Researcher: Which surface of the target, a DUF7448 domain-containing protein, does this antibody Fv cover? These are the starting sequences.

Target: MVVEMADIKEILGKTIWSIDGLESGSEEFTFRFSDGCSIKFLHYQDCCEDVYVNDVCGYALDLVGFPLLVAREADGQQDPVDADSYTWTFYEFATNKGSVTVRWLGISNGYYSEAVDYNFSSASEVAA

Fv: VH: EVQLVESGGVLVKPGGSLKLSCAASGFTIDDYVMSWVRQTPEKRLEWVATIFPGGGPVYYTDDVKGRFTVSRDNARNNLFLQMSHLRSEDTGIYYCSRYGDSYSMDFWGRGTTLTVSS VL: DIQMTQSPTSLSVSVGETVTITCRISENKISPFAWYQQKEGKSPQLLVYAADYLADGVPSRFSGSGSGTQYSLKINSLQSEDFGNYYCQHLEFETGTFGGGTKVEIK

The two are predicted to dock like this:
């Protein structure tokens, strides 16, 4: 059912059918692929850290209906944040229609993980 | 050339049962996501059910769950809609449709008319 | 559950006018979005897919746009063959919700 995914690049070539939750302020979002599999981006909460999607640049609908050509953790501008500890995490996704950059912000007192997690889920059961 | 031809629509009394057929040609039905869509007398389009290829799942609108069953016969390249406990609200023109590569219904059949009336 | 409001319900227009049909969905779910045209006595036909791509053979006077919760179909310089009903559809993996339809008829 749940499969550990060593590298986000493993979704390259998959076609996204739908996207749920990809907007500023979200604590998770999900790509549902045309083969029924899905990948969820989230943060497994430990305590007191705050990890969320800060902003989305590009048109998310451009990712739907075409094979993914780019799926990677990217480098980006590290805007200063007034917190004891913070981490910016960037993802870039693209199809031949367009590209989307997702910027996550993790904030803590430096004692908790600020990382973005993701998990891969298999397709739904076939009706018998 | 892609064609979809629905058949089996008739007048049925409430509570009755009926099986609709959709004969596909020009493509292999089990390679595509297929749907049933009905059009009410008021011209509204209502999604009824979707069947995914290769033994994939079947999804139904809530209104028909437990009453309708979609199946396919790959040897004859046919899609079926088995209906039971029919209600007057089931009256309409029933289309089968194919999802194209864009995940939109790129081909529709000509429709078959079901009337559920006393 | 996705609810969809398509407006207007009907339009009475003359050849050469520009029309816009709008669909609003109740949730910001990013899924395939399509427009269909149905002429009197015919089956629906795909007009626009992926919100803004024209299906094969569709004249360039048609255009689709939108994302998120609001989508539009525009017909520039409407022709006599464009009269009929228009439907939007939001296609989630487990459902395929249609808008209520827009009847476009001659004034």
């Amino acid at each position: 059912m749940v499969v550990e995914m060593a590298d986000i690049k493993e979704i390259l070539g998959k076609t996204i059918w739908s996207i749920d939750g990809l907007e500023s302020g979200s604590e998770e979002f999900t790509f549902r692929f045309s083969d029924g599999c899905s990948i969820k981006f989230l943060h497994y909460q430990d305590c007191c850290e705050d990890v969320y999607v800060n902003d989305v640049c590009g048109y998310a609908l451009d990712l739907v209906g075409f094979p993914l050509l780019v799926a990677r953790e990217a480098d980006g501008q590290q805007d200063p944040v007034d917190a004891d500890s913070y981490t910016w995490t960037f993802y870039e996704f693209a199809t031949n229609k367009g590209s989307v950059t997702v910027r996550w912000l993790g904030i803590s007192n430096g004692y908790y993980s600020e990382a973005v997690d993701y998990n891969f889920s298999s397709a739904s059961e076939v009706a018998a | 050339e892609v064609q979809l031809v629905e058949s089996g629509g008739v007048l049925v009394k409430p509570g009755g049962s009926l099986k609709l057929s959709c004969a596909a040609s020009g493509f292999t039905i089990d390679d595509y996501v297929m749907s049933w869509v009905r059009q009410t007398p008021e011209k509204r389009l209502e999604w009824v059910a979707t069947i995914f290829p290769g033994g994939g799942p079947v999804y139904y609108t809530d209104d028909v769950k437990g009453r309708f069953t979609v199946s396919r016969d790959n040897a004859r390249n046919n899609l079926f809609l088995q209906m039971s406990h029919l209600r007057s609200e089931d009256t309409g023109i029933y289309y089968c449709s194919r999802y194209g590569d864009s995940y939109s219904m790129d081909f529709w059949g000509r429709g078959t008319t079901l009337t559920v009336s006393s | 559950d996705i609810q969809m409001t398509q407006s207007p319900t009907s339009l009475s227009v003359s050849v050469g006018e520009t029309v816009t049909i709008t669909c609003r969905i109740s949730e910001n779910k990013i899924s395939p979005f399509a427009w269909y045209q149905q002429k009197e006595g015919k089956s629906p036909q795909l007009l626009v897919y992926a919100a803004d791509y024209l299906a094969d053979g569709v004249p360039s006077r048609f255009s689709g746009s939108g994302s998120g919760t609001q989508y539009s179909l525009k017909i520039n310089s409407l022709q006599s063959e464009d009269f009929g009903n228009y439907y939007c559809q939001h296609l989630e993996f487990e459902t395929g919700t249609f808008g209520g339809g827009t009847k476009v008829e001659i004034k």

Modeller: It covers a patch of strands, loops and helix around Trp17, with Arg32 and Lys97 offering positive charges. Numbering is sequential along each chain; H: and L: mark the heavy and light chains, and target residues have no prefix. All structures are computed, and each effect comes from comparing predicted interfaces, with nothing measured.

Researcher: What does the first round, L:Glu94Asp in CDR-L3, do?

Modeller: It is predicted to bind more weakly, so the start remains the current lead. Glutamate forms a salt bridge with Arg32. Aspartate keeps the charge but may be too short to reach, though this variant has no reliable pose to check.

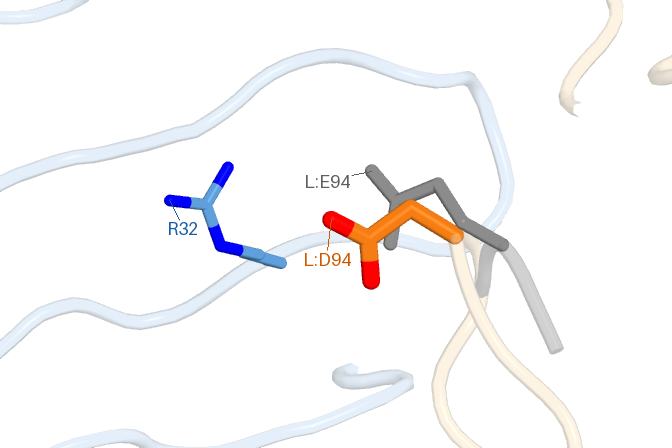
L:Glu94Asp beside the target's Arg32, with the old side chain gray, the new one orange and target residues blue. Here and below, any dashes link polar atoms that lie close in one sampled model; a bond that most other predictions lack is treated as absent in the text.

Researcher: And L:Leu91Asp, in the same loop?

Modeller: Expect a weaker binder. The leucine position makes a backbone hydrogen bond to Trp17, while the aspartate variant's placement is uncertain. A charge beside that large ring may be costly to bury.

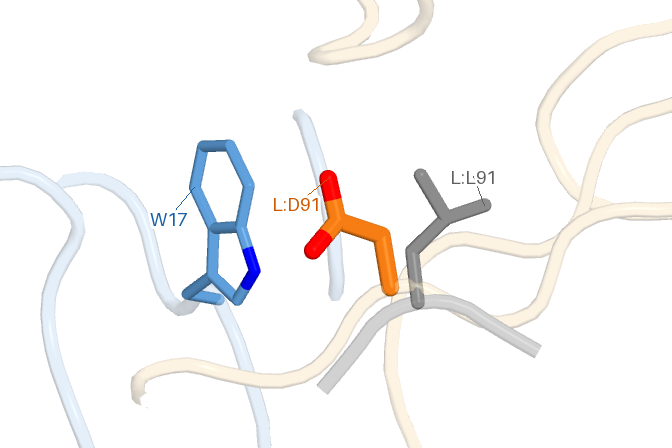
L:Leu91Asp with the target's Trp17.

Researcher: What about H:Gly55Ser in CDR-H2 together with L:Ser31Ala in CDR-L1?

Modeller: The pair is predicted to bind more tightly and becomes the current lead. H:55 has no consistent contact either way. L:Ser31 grazes Trp17, Ser18, Leu61 and Val64, whereas alanine settles against Ser18. A methyl may suit these largely nonpolar surroundings, but this round cannot separate the swaps.

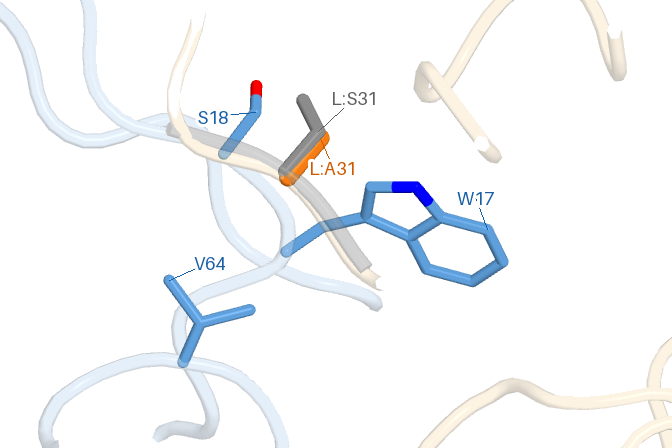
L:Ser31Ala with the target's Trp17, Ser18 and Val64.

Researcher: How does L:Leu91Arg fare?

Modeller: Weaker binding is predicted. Arginine keeps the backbone bond and adds packing on Trp17, and L:Phe93 gains contact with Phe33. Those gains don't explain the loss; as with aspartate, charge may be unwelcome here.

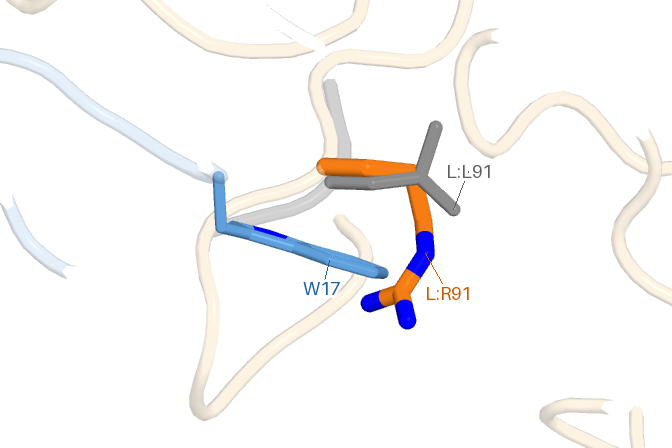
L:Leu91Arg with the target's Trp17.

Researcher: And H:Val33His, in CDR-H1?

Modeller: This is expected to be a stronger binder, and it is carried forward. Valine makes no lasting contact. Histidine lies against Trp17 and Ser34 and hydrogen-bonds to the Ser34 backbone, so its longer, polar ring seems to fill unused space.

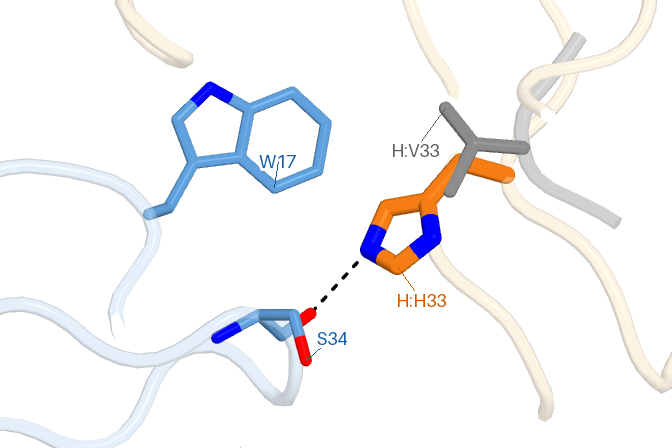
H:Val33His with the target's Trp17 and Ser34.

Researcher: What happens with H:Tyr99Phe in CDR-H3?

Modeller: It is predicted to bind more weakly. Both rings rest on Trp17, and H:Pro57 gains contact with Val126. The hydroxyl appears to matter, but the contacts don't show why.

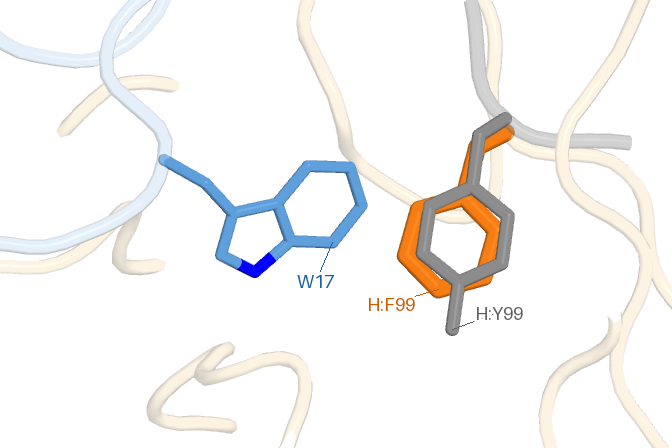
H:Tyr99Phe with the target's Trp17.

Researcher: How about L:Pro32Thr in CDR-L1 with L:Tyr53Met in CDR-L2?

Modeller: Predicted binding is about the same, so neither is kept. Proline's packing on Trp17 and Val64 fades to a light touch with threonine. Tyrosine lies against Phe66 and Lys97, while methionine only brushes Lys97. Gains by H:Phe52 on Trp17 and L:Ala31 on Ser18 may compensate.

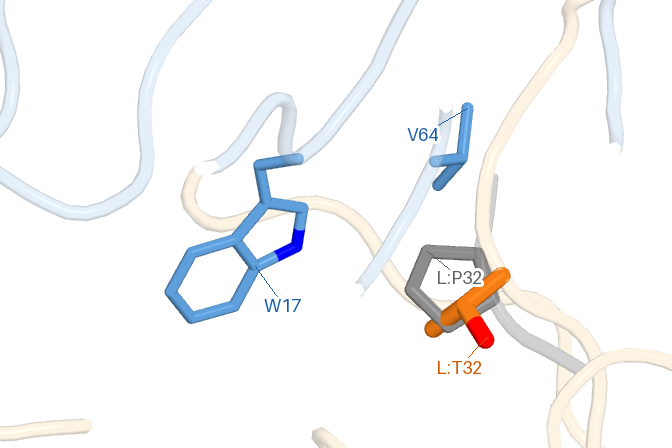
L:Pro32Thr with the target's Trp17 and Val64.

Researcher: And L:Asp52Asn, in CDR-L2?

Modeller: Little change in binding is expected, and the current lead stands. Neutral asparagine loses the salt bridge to Lys97, and L:Tyr53 loses contact with Phe66. Perhaps the bridge gains little over leaving both charges in water.

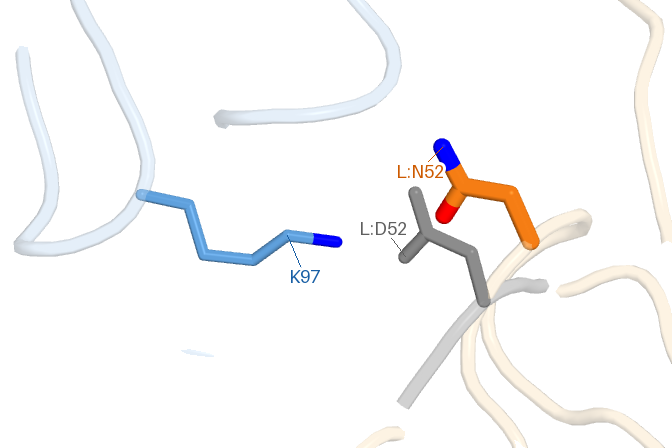
L:Asp52Asn with the target's Lys97.

Researcher: What does L:Phe93Met do in CDR-L3?

Modeller: Tighter binding is predicted, making it the current lead. Both side chains sit against Trp17 and Arg32, so the partners don't explain the gain. Flexible methionine may fit them more comfortably than a rigid ring.

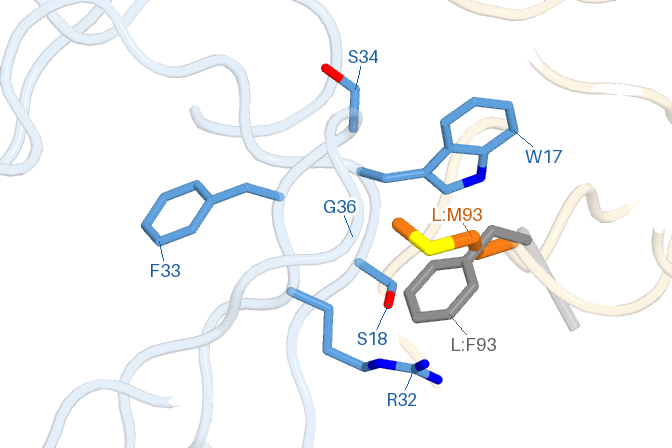
L:Phe93Met with target residues including Trp17 and Arg32.

Researcher: What about L:Ala31Gly?

Modeller: It is expected to be a much weaker binder. Alanine here lightly touches Trp17, Ser18, Leu61 and Val64; with glycine, no dependable pose emerges. Losing the methyl may leave a gap or loosen the loop.

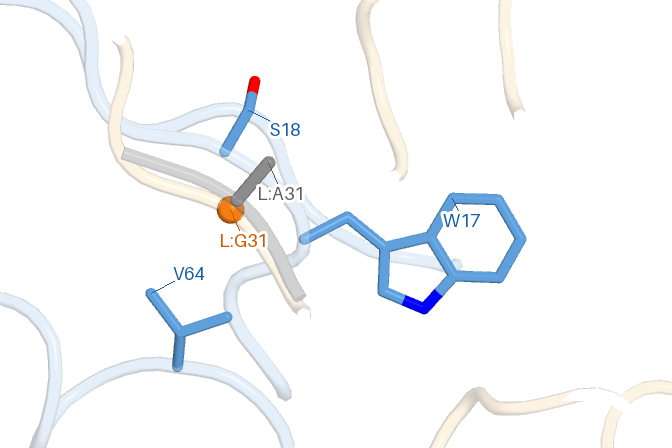
L:Ala31Gly with the target's Trp17, Ser18 and Val64.

Researcher: And L:Ala31Phe?

Modeller: This too is predicted to bind far more weakly, again without a trustworthy pose. The ring probably overfills the space where alanine just meets the target.

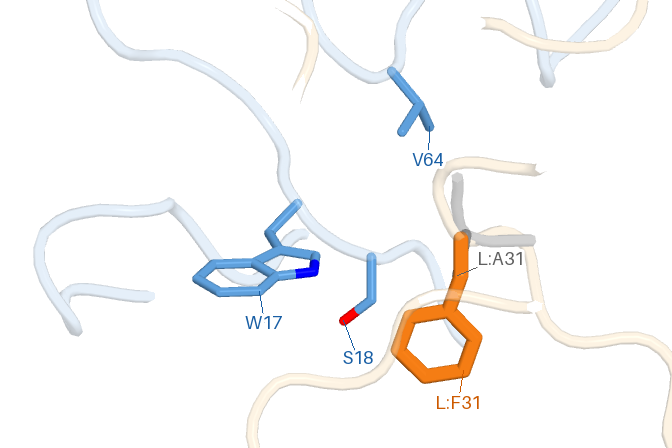
L:Ala31Phe with the target's Trp17, Ser18 and Val64.

Researcher: How does H:Val58Phe, in CDR-H2, compare?

Modeller: Binding is predicted to stay roughly level, so valine remains. Either residue only skims Ala128 at the target's C-terminus, which suggests that extra bulk finds little to grip.

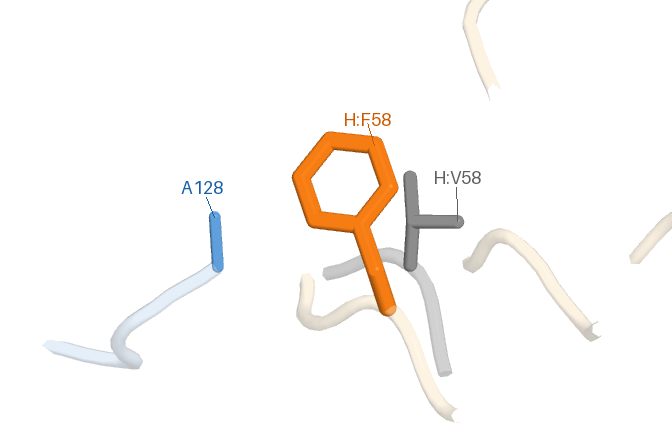
H:Val58Phe with the target's Ala128.

Researcher: And L:Ala50Leu, in CDR-L2?

Modeller: It is expected to bind about as well, and is not adopted. Alanine contacts Phe66 and makes a backbone hydrogen bond to Lys97. Leucine keeps Phe66 and reaches Val64 but loses that bond, plausibly an even trade.

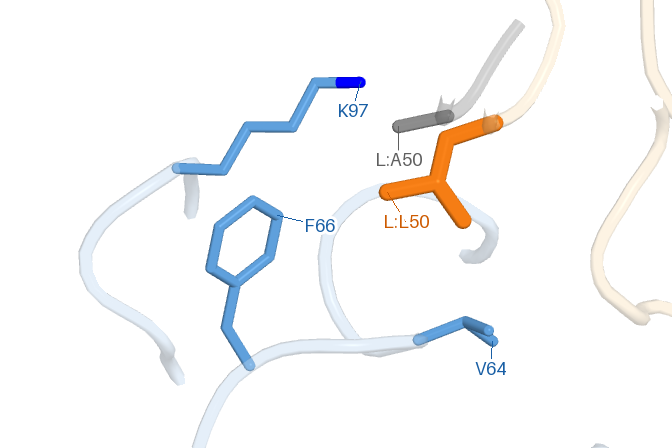
L:Ala50Leu with the target's Val64, Phe66 and Lys97.

Researcher: What about L:Ala31Ser on its own?

Modeller: That is predicted to bind more weakly. Serine brushes the same residues as alanine, so its hydroxyl may be giving up water without finding a partner. This reversal supports alanine's share in the earlier paired gain.

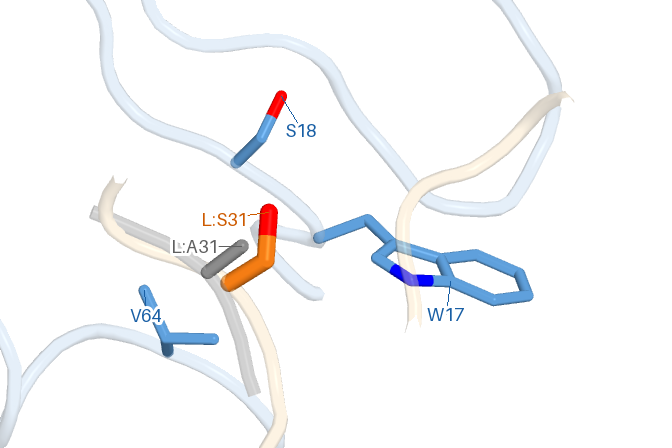
L:Ala31Ser with the target's Trp17, Ser18 and Val64.

Researcher: And L:Leu91Arg, now alongside H:His33 and L:Met93?

Modeller: A far weaker binder is expected. Arginine again keeps the backbone bond and lies against Trp17. Charge remains a plausible cost, but these contacts don't explain the larger drop.

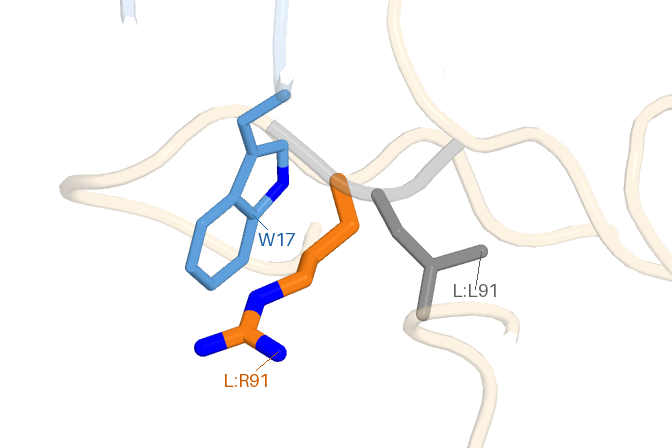
L:Leu91Arg with the target's Trp17.

Researcher: What comes of L:Met93Tyr?

Modeller: It is predicted to bind more weakly, so methionine stays. Tyrosine retains Trp17 and Arg32, adds packing on Gly36, and hydrogen-bonds to the Phe33 and Gly36 backbones. Yet like phenylalanine it trails methionine, suggesting that fit matters more here than added bonds.

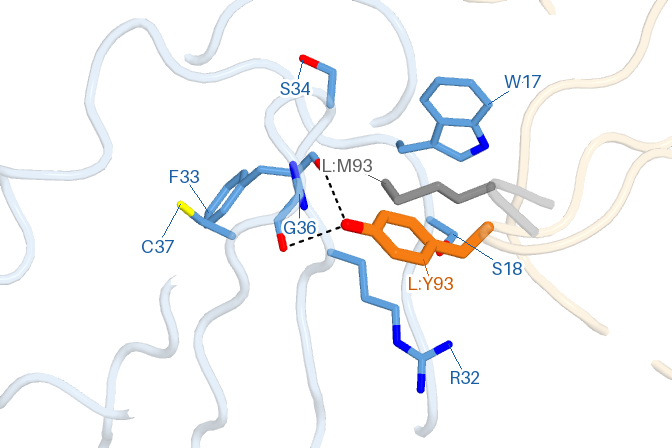
L:Met93Tyr with target residues including Trp17, Arg32, Phe33 and Gly36.

Researcher: And H:Ser102His, in CDR-H3?

Modeller: It is expected to be a stronger binder and becomes the current lead. Serine hardly reaches Gly65 and Phe66. Histidine hydrogen-bonds to the Gly65 backbone and rests against Phe66, apparently suiting a loop that offers both polar and aromatic partners.

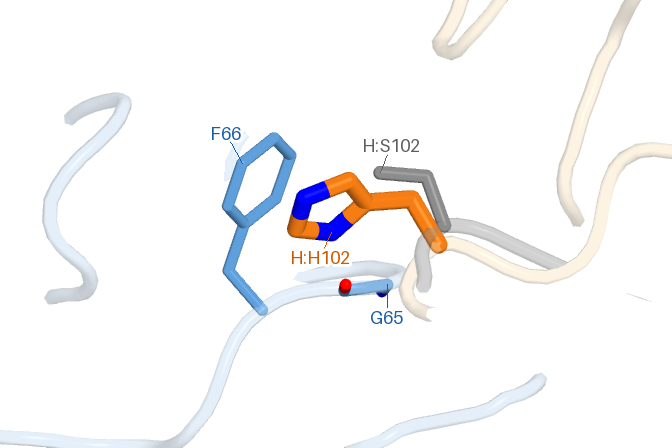
H:Ser102His with the target's Gly65 and Phe66.

Researcher: Which design is best overall?

Modeller: That one, carrying H:Val33His, H:Gly55Ser, H:Ser102His, L:Ser31Ala and L:Phe93Met. It is predicted to bind far more tightly than the start, with a confidently modelled interface.

Final Fv: VH: EVQLVESGGVLVKPGGSLKLSCAASGFTIDDYHMSWVRQTPEKRLEWVATIFPGSGPVYYTDDVKGRFTVSRDNARNNLFLQMSHLRSEDTGIYYCSRYGDHYSMDFWGRGTTLTVSS VL: DIQMTQSPTSLSVSVGETVTITCRISENKIAPFAWYQQKEGKSPQLLVYAADYLADGVPSRFSGSGSGTQYSLKINSLQSEDFGNYYCQHLEMETGTFGGGTKVEIK

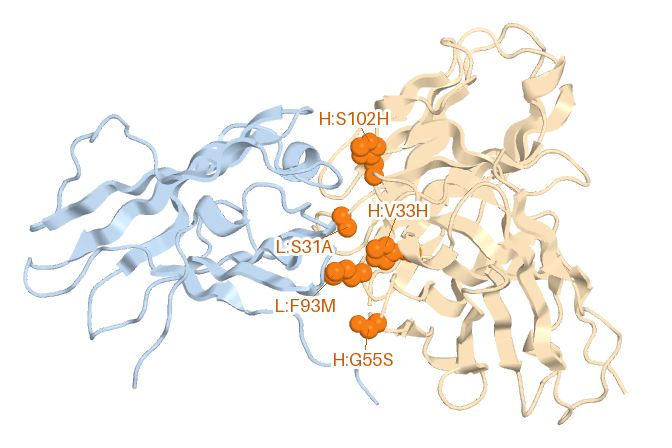
The whole final complex, with the target pale blue, the binder pale orange and side chains that differ from the start as orange spheres.

Researcher: So what does this target want from a binder?

Modeller: The predictions favor surrounding Trp17 with rings and nonpolar side chains: H:His33, H:Tyr99, H:Tyr103, L:Pro32 and L:Met93. H:Tyr103 also hydrogen-bonds to Ser34, and L:Ile30 pairs backbones with Ile19 while contacting Ala60 and Leu61, though neither binder position is varied here.

They also favor histidine at H:102 beside Gly65 and Phe66, glutamate at L:94 to reach Arg32, leucine at L:91 and a small, nonpolar alanine at L:31. The CDR-L2 contacts around Lys97 appear more forgiving. They disfavor charge at L:91, aromatic rings at L:93, shortening L:Glu94, removing the H:Tyr99 hydroxyl, and glycine, serine or a bulky ring at L:31.